# Reshaping a nanobody against FlgC

Our target is FlgC, a flagellar basal-body rod protein from the Bacillus cereus group: MGLYEKIASGMSANKLFLDVTANNITNMNTTRTEQGGPYQRQSVVFKEKGSFNEFFQQETGAGVEVESVRQDSSFRTVYDPDHPDADDKGFVKYPSINITAEMTNMVMAQRGYGASVTLFNQVKELNDKTMQIGKG

Our starting nanobody is: QVKLEESGGGLVQAGRSLRLSCAASEHTFSNYLMGWFRQAPGKERESVAVIDLRIDTTSYADSVKGRFTISRDNAKKTLYLQMNSLKPEDTAVYYCAATNLKNPLLFSWGQGTQVTVSS

Structure prediction before any mutation:
Amino acid sequence: MGLYEKIASGMSANKLFLDVTANNITNMNTTRTEQGGPYQRQSVVFKEKGSFNEFFQQETGAGVEVESVRQDSSFRTVYDPDHPDADDKGFVKYPSINITAEMTNMVMAQRGYGASVTLFNQVKELNDKTMQIGKG
Amino acid sequence: QVKLEESGGGLVQAGRSLRLSCAASEHTFSNYLMGWFRQAPGKERESVAVIDLRIDTTSYADSVKGRFTISRDNAKKTLYLQMNSLKPEDTAVYYCAATNLKNPLLFSWGQGTQVTVSS
Repeated sequence: MGLYEKIASGMSANKLFLDVTANNITNMNTTRTEQGGPYQRQSVVFKEKGSFNEFFQQETGAGVEVESVRQDSSFRTVYDPDHPDADDKGFVKYPSINITAEMTNMVMAQRGYGASVTLFNQVKELNDKTMQIGKG
Repeated sequence: QVKLEESGGGLVQAGRSLRLSCAASEHTFSNYLMGWFRQAPGKERESVAVIDLRIDTTSYADSVKGRFTISRDNAKKTLYLQMNSLKPEDTAVYYCAATNLKNPLLFSWGQGTQVTVSS
């Protein structure tokens, strides 16, 4: 895998992570899905890094690949007997999503993506200058 | 493309209150998530309070729950952070942020406003 491909893999990982996180926020109040029950929070699993924190310790994430997107079945219950998804006792199941945590994660992924774009452009600029040699 | 400008920071004694304001250049935020972040010296920038402008849902970091309140005034295109019962640990540069949930790669940040809480 060449340098450009390693930078691009990091950009893709950050982009996916950011989209997954935005989707979690978009669905934080989704109480009914096609599978039944509330939307399940999604998280990205990375190859060879093992954890979210290890991925973001590498500012660009260059060379990192996504292994999978995992679903979390945990939920919170809210008393709302008038809600169409309320059970016999008047409780509704909501996704277990904390939007301040999700927003922090989005900021980290956006910064990583931005750093990757900057690195990509710097490498491209150096290559372009090298290609100008000998054209006289 | 949203321009954000914070104000209201300053030096304040512990236990007192302060209200931060964030003026936005746009007032249509139907798919926007907005919030306040803070960065203390030598620490990473952290989310403090967030509002989902689609549904007016708010969330707070555990360290500020019950003391801070995020709110907005659409007519004035302004986001507020009411900070009560301030502690020295709240000392930081406070930043306003906004992102569109349909294009979350684009974050807008203000320049920051310093809040210093003395014992």

The site is mostly helical, drawing on target residues from Lys15 to Thr26 and from Ile99 to Tyr113, plus the loop residues Met28 and Asn29. Numbering is sequential along each chain, rather than by an antibody scheme. All structures and binding effects here are computed, not measured. We mutate the best design so far, called the template, and compare each result with it.

## 1. L33R

We begin in CDR1, where the nanobody's Leu33 rests against target Ile25 and Met103. Arginine here is predicted to be strongly deleterious. No reliable pose emerges, probably because a long, charged side chain suits these nonpolar neighbors poorly.

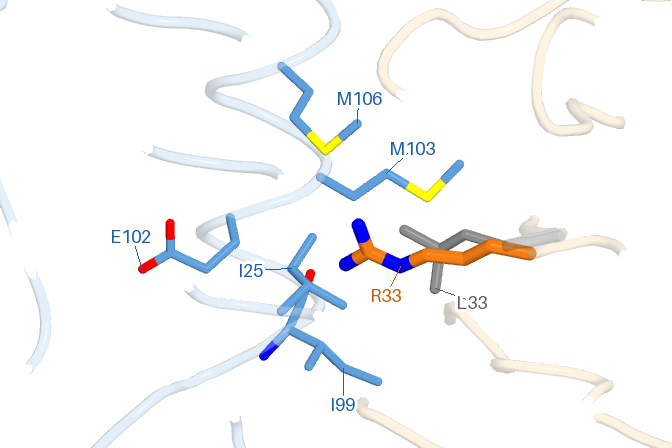
L33R overlaid on the template's pose near Ile25 and Met103, with the old side chain gray, the new one orange and target residues blue. In every panel, a dashed line is a polar contact in that particular model; the text goes by what most predictions agree on, which may be fewer bonds.

## 2. L33T + R54N + S59R + F107L

Alongside Leu33, three more nanobody residues change. Arg54 hydrogen-bonds to the target backbone at Ile25 and Thr26. Ser59 bonds to target Asn98 and touches Ile99, while Phe107 lies against target Met106, Val107 and Gln110.

This design is expected to be a much weaker binder. The model cannot place it with confidence, and we cannot separate the four effects.

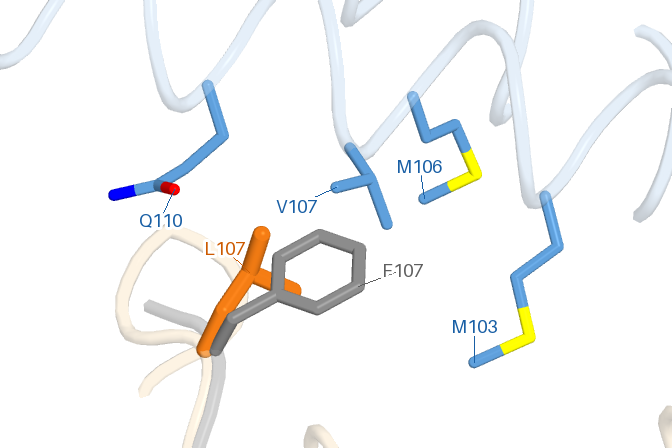
F107L overlaid on the template's pose near target Met106, Val107 and Gln110.

## 3. G35W + V50I + L101E + F107L

In the nanobody, Gly35 grazes target Met103, Val50 meets target Ile99, Thr100 and Met103, and Leu101 touches target Ile25. Phe107 is again replaced.

The combination is a far poorer predicted binder, with no dependable pose. Tryptophan's bulk or glutamate's charge could disrupt a nonpolar contact, but neither is tested alone.

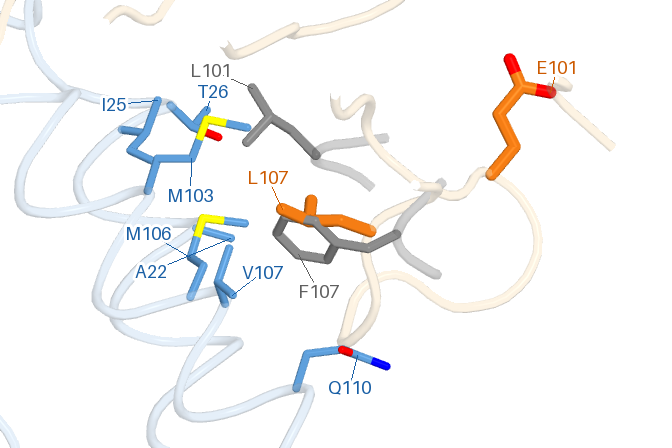
F107L and L101E overlaid on the template's pose near target Ile25 and Val107.

## 4. L101Y

Now we change only Leu101, the CDR3 residue beside target Ile25. Tyrosine is predicted to be neutral, so the template stays.

The ring settles against target Thr26. Nanobody Leu33 trades target Ile25 and Met103 for Met28, which nanobody Thr57 releases. Nanobody Asp52 also reaches Met28 and hydrogen-bonds to target Asn29. Gains and losses seem to balance.

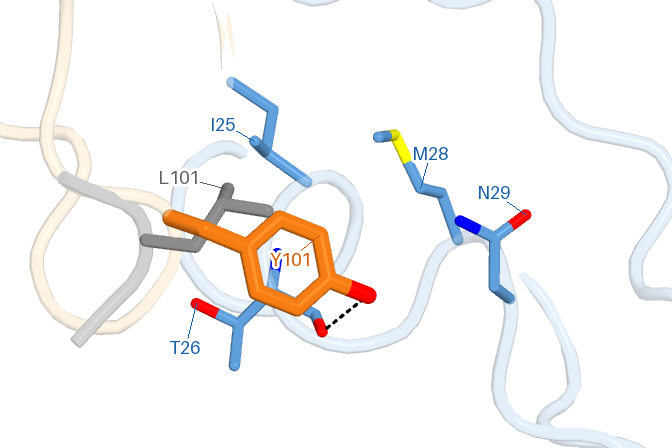
L101Y near target Ile25 and Thr26, with the template overlaid on the new pose.

## 5. L101N

Next, that same leucine against target Ile25 becomes asparagine. We get a poorer predicted binder, and its placement is uncertain. Leucine and tyrosine both offer substantial nonpolar surface, which a small amide probably cannot replace.

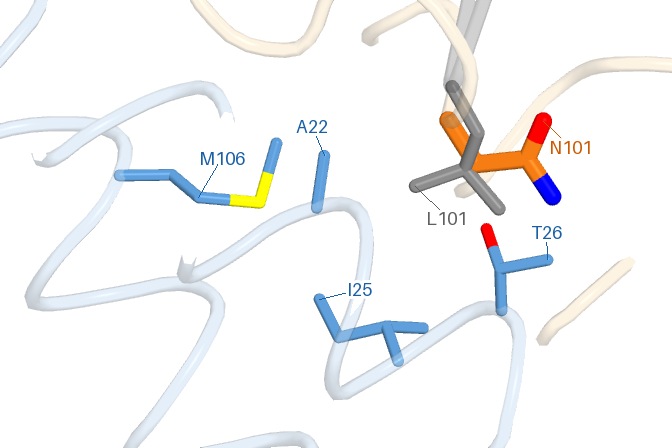
L101N overlaid on the template's pose near target Ala22, Ile25 and Thr26.

## 6. L33I + D52G

Here we pair Leu33, against target Ile25 and Met103, with CDR2's Asp52, which only brushes target Ile25 and Met28. The pair is predicted to be deleterious and yields no trustworthy pose. Isoleucine's different branching may fit badly, or glycine may loosen the loop.

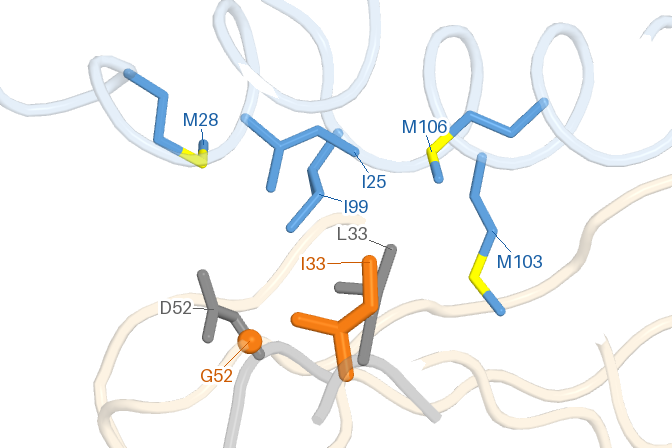
L33I and D52G near target Ile25, Met28 and Met103.

## 7. D52S

What about changing only Asp52, with its faint contacts to target Ile25 and Met28? Serine is predicted to be beneficial, and this design becomes the template.

Ser52 just grazes target Ile99, while nanobody Ile55 gains a contact with target Met28. Removing a charge near nonpolar residues may help this version of CDR2 settle.

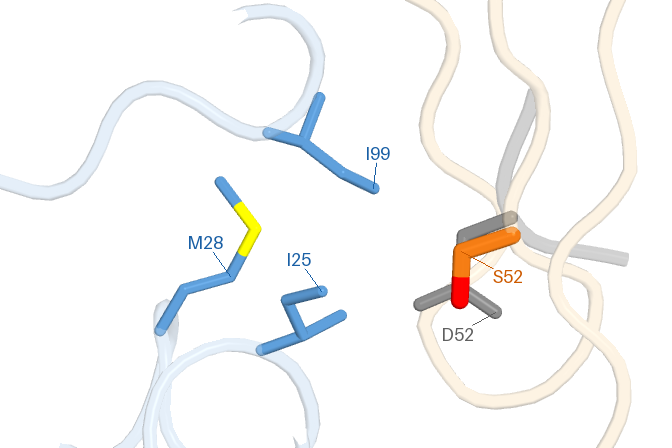
D52S near target Ile25, Met28 and Ile99.

## 8. S59H

In this template, the nanobody's Ser59 hydrogen-bonds to target Thr100. With histidine, the design is expected to be a weaker binder.

Yet His59 bonds to both Asn98 and Thr100 of the target and presses against Ile99 and Thr100. Those contacts do not explain the loss, though the ring's bulk might carry a cost.

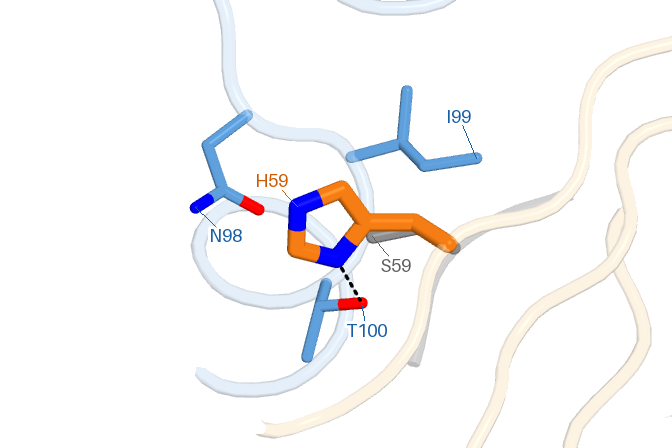
S59H near target Asn98, Ile99 and Thr100.

## 9. S59K + L105N

We again replace Ser59, the partner of target Thr100, along with CDR3's Leu105, which lies against target Lys15, Leu18 and Tyr113. The predicted effect is strongly deleterious, and no convincing pose remains. Lysine may crowd its neighbors, asparagine may sacrifice nonpolar contact, or both.

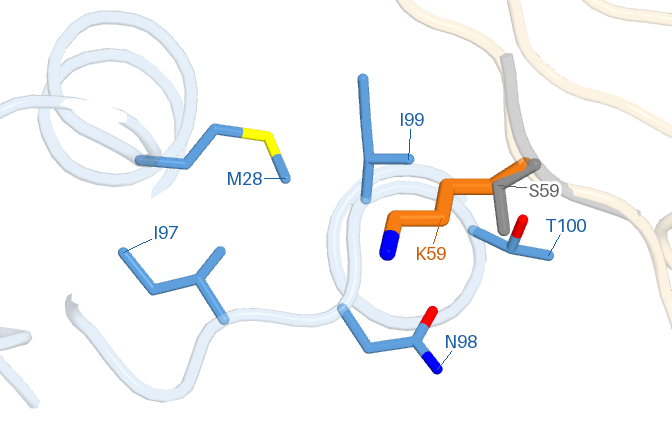
S59K overlaid on the template's pose near target Asn98, Ile99 and Thr100.

## 10. I51A + L106F

Neither Ile51 in CDR2 nor Leu106 in CDR3 touches the target consistently. Mutating both gives a better predicted binder, which we carry forward.

The replacements make no consistent contact either, so the interface offers no direct explanation. An effect on loop shape is possible.

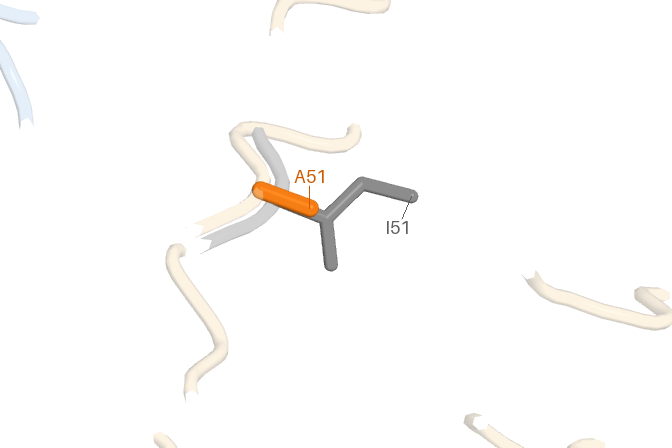
I51A, with no target residue close enough to draw.

## 11. L53P + R54K + I55G + S59G

All four mutations lie in CDR2. Leu53 has no lasting target contact, Arg54 touches target Thr26, and Ile55 touches target Met28. Ser59 rests on target Ile99 and hydrogen-bonds to Thr100.

This design is expected to be a stronger binder and takes over as the template. Positions 53 to 55 now make no regular contact, and Gly59 only skims target Ile99 and Thr100. Proline and glycine may favor a better loop shape, though no single mutation can take the credit.

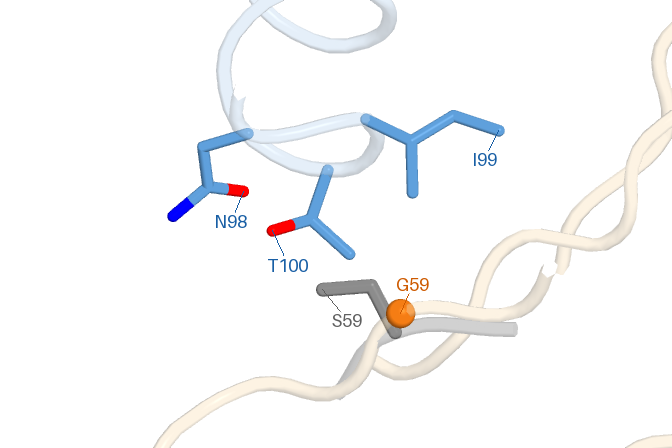
S59G near target Asn98, Ile99 and Thr100.

## 12. M34N + V50I

The nanobody's Met34 grazes target Met103, and its Val50 sits against target Ile99, Thr100 and Met103. Together, these mutations are predicted to be deleterious.

Ile50 keeps the same partners, Asn34 loses its faint contact, and nanobody Ser47 gains a hydrogen bond to target Thr104. The cause may be internal, since position 34 usually faces a nanobody's core, where asparagine fits poorly.

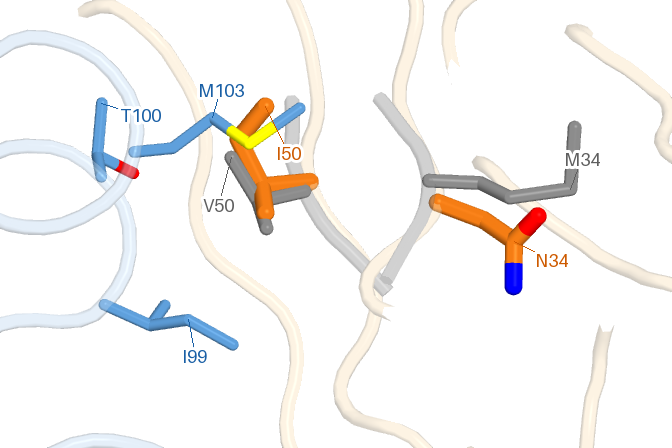
V50I and M34N near target Ile99, Thr100 and Met103.

## 13. A51I + T57R + F106L + F107L

Two mutations are reversions, at Ala51, which has no consistent target contact, and Phe106, which brushes target Gln110. Nanobody Thr57 touches target Met28 and Ile99 and bonds to Asn29. Nanobody Phe107 spans target Met103, Met106, Val107 and Gln110.

The set is predicted to be neutral, and we keep the template. Arg57 adds hydrogen bonds to the target backbone at Met28 and Ile97, but approaches the like charge of target Arg76. Leu107 retains only Val107 and Gln110. Elsewhere, new bonds form to target Asn29 and Gln110, so polar gains may offset lost packing.

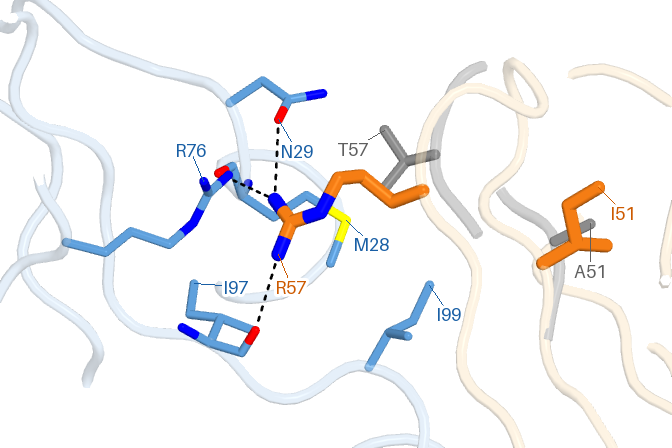
T57R and A51I near target Met28, Asn29, Arg76 and Ile97.

## 14. L105T + F106M

In CDR3, Leu105 now touches target Lys15 and Tyr113, while Phe106 skims target Gln110. Predicted binding is essentially unchanged, and the template stands. Both replacements keep those contacts, suggesting that neither position demands its exact side chain.

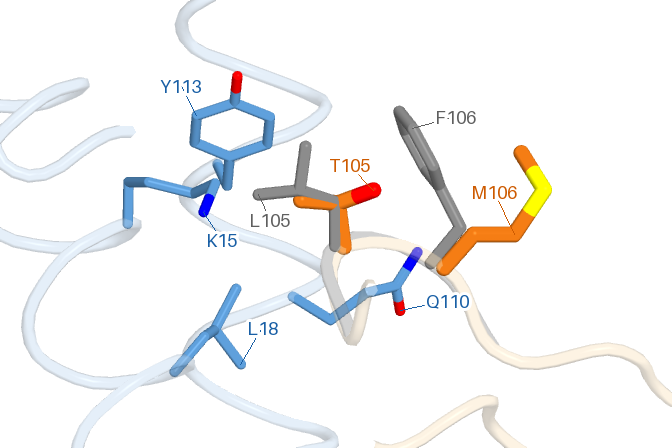
L105T and F106M near target Lys15, Gln110 and Tyr113.

## 15. S52D

We restore aspartate at nanobody Ser52, which lightly touches target Ile99. The reversion is predicted to be neutral and is not carried forward. Aspartate makes the same faint contact, so serine's earlier advantage probably depended on the surrounding loop, which has since changed.

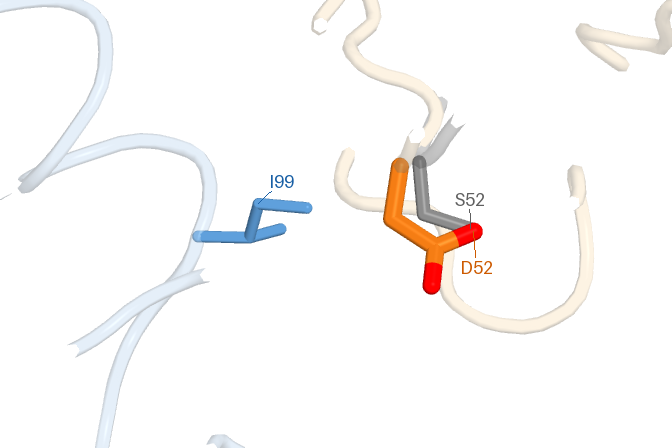
S52D near target Ile99.

## What the predictions favor

The best design is number 11, carrying I51A + D52S + L53P + R54K + I55G + S59G + L106F: QVKLEESGGGLVQAGRSLRLSCAASEHTFSNYLMGWFRQAPGKERESVAVASPKGDTTGYADSVKGRFTISRDNAKKTLYLQMNSLKPEDTAVYYCAATNLKNPLFFSWGQGTQVTVSS

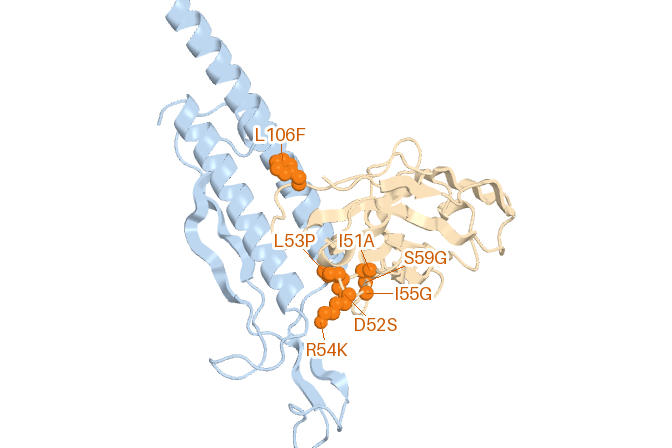
The final complex, with the target pale blue, the nanobody pale orange and side chains that differ from the start as orange spheres.

It is a far better predicted binder than the start, although its modelled interface is only moderately confident.

The predictions favor a nonpolar center, with nanobody Leu33, Phe37, Val50, Phe107 and Trp109 covering target Ile25, Ile99, Met103, Met106 and Val107. Nanobody Leu101, Pro104 and Leu105 extend this surface to target Ala22, Leu18 and Tyr113, while nanobody Thr57 supplies a hydrogen bond to target Asn29.

On the nanobody, they favor leucine at 33, a sizable side chain with nonpolar surface at 101, and a small residue at 59. Positions 105 and 107 accept smaller side chains in some combinations. They disfavor arginine at 33, asparagine at 101 and bulk at 59. The predicted gains come mostly with CDR2 mutations that make little direct contact, so preserve the nonpolar center and explore the shape of the loop beside it.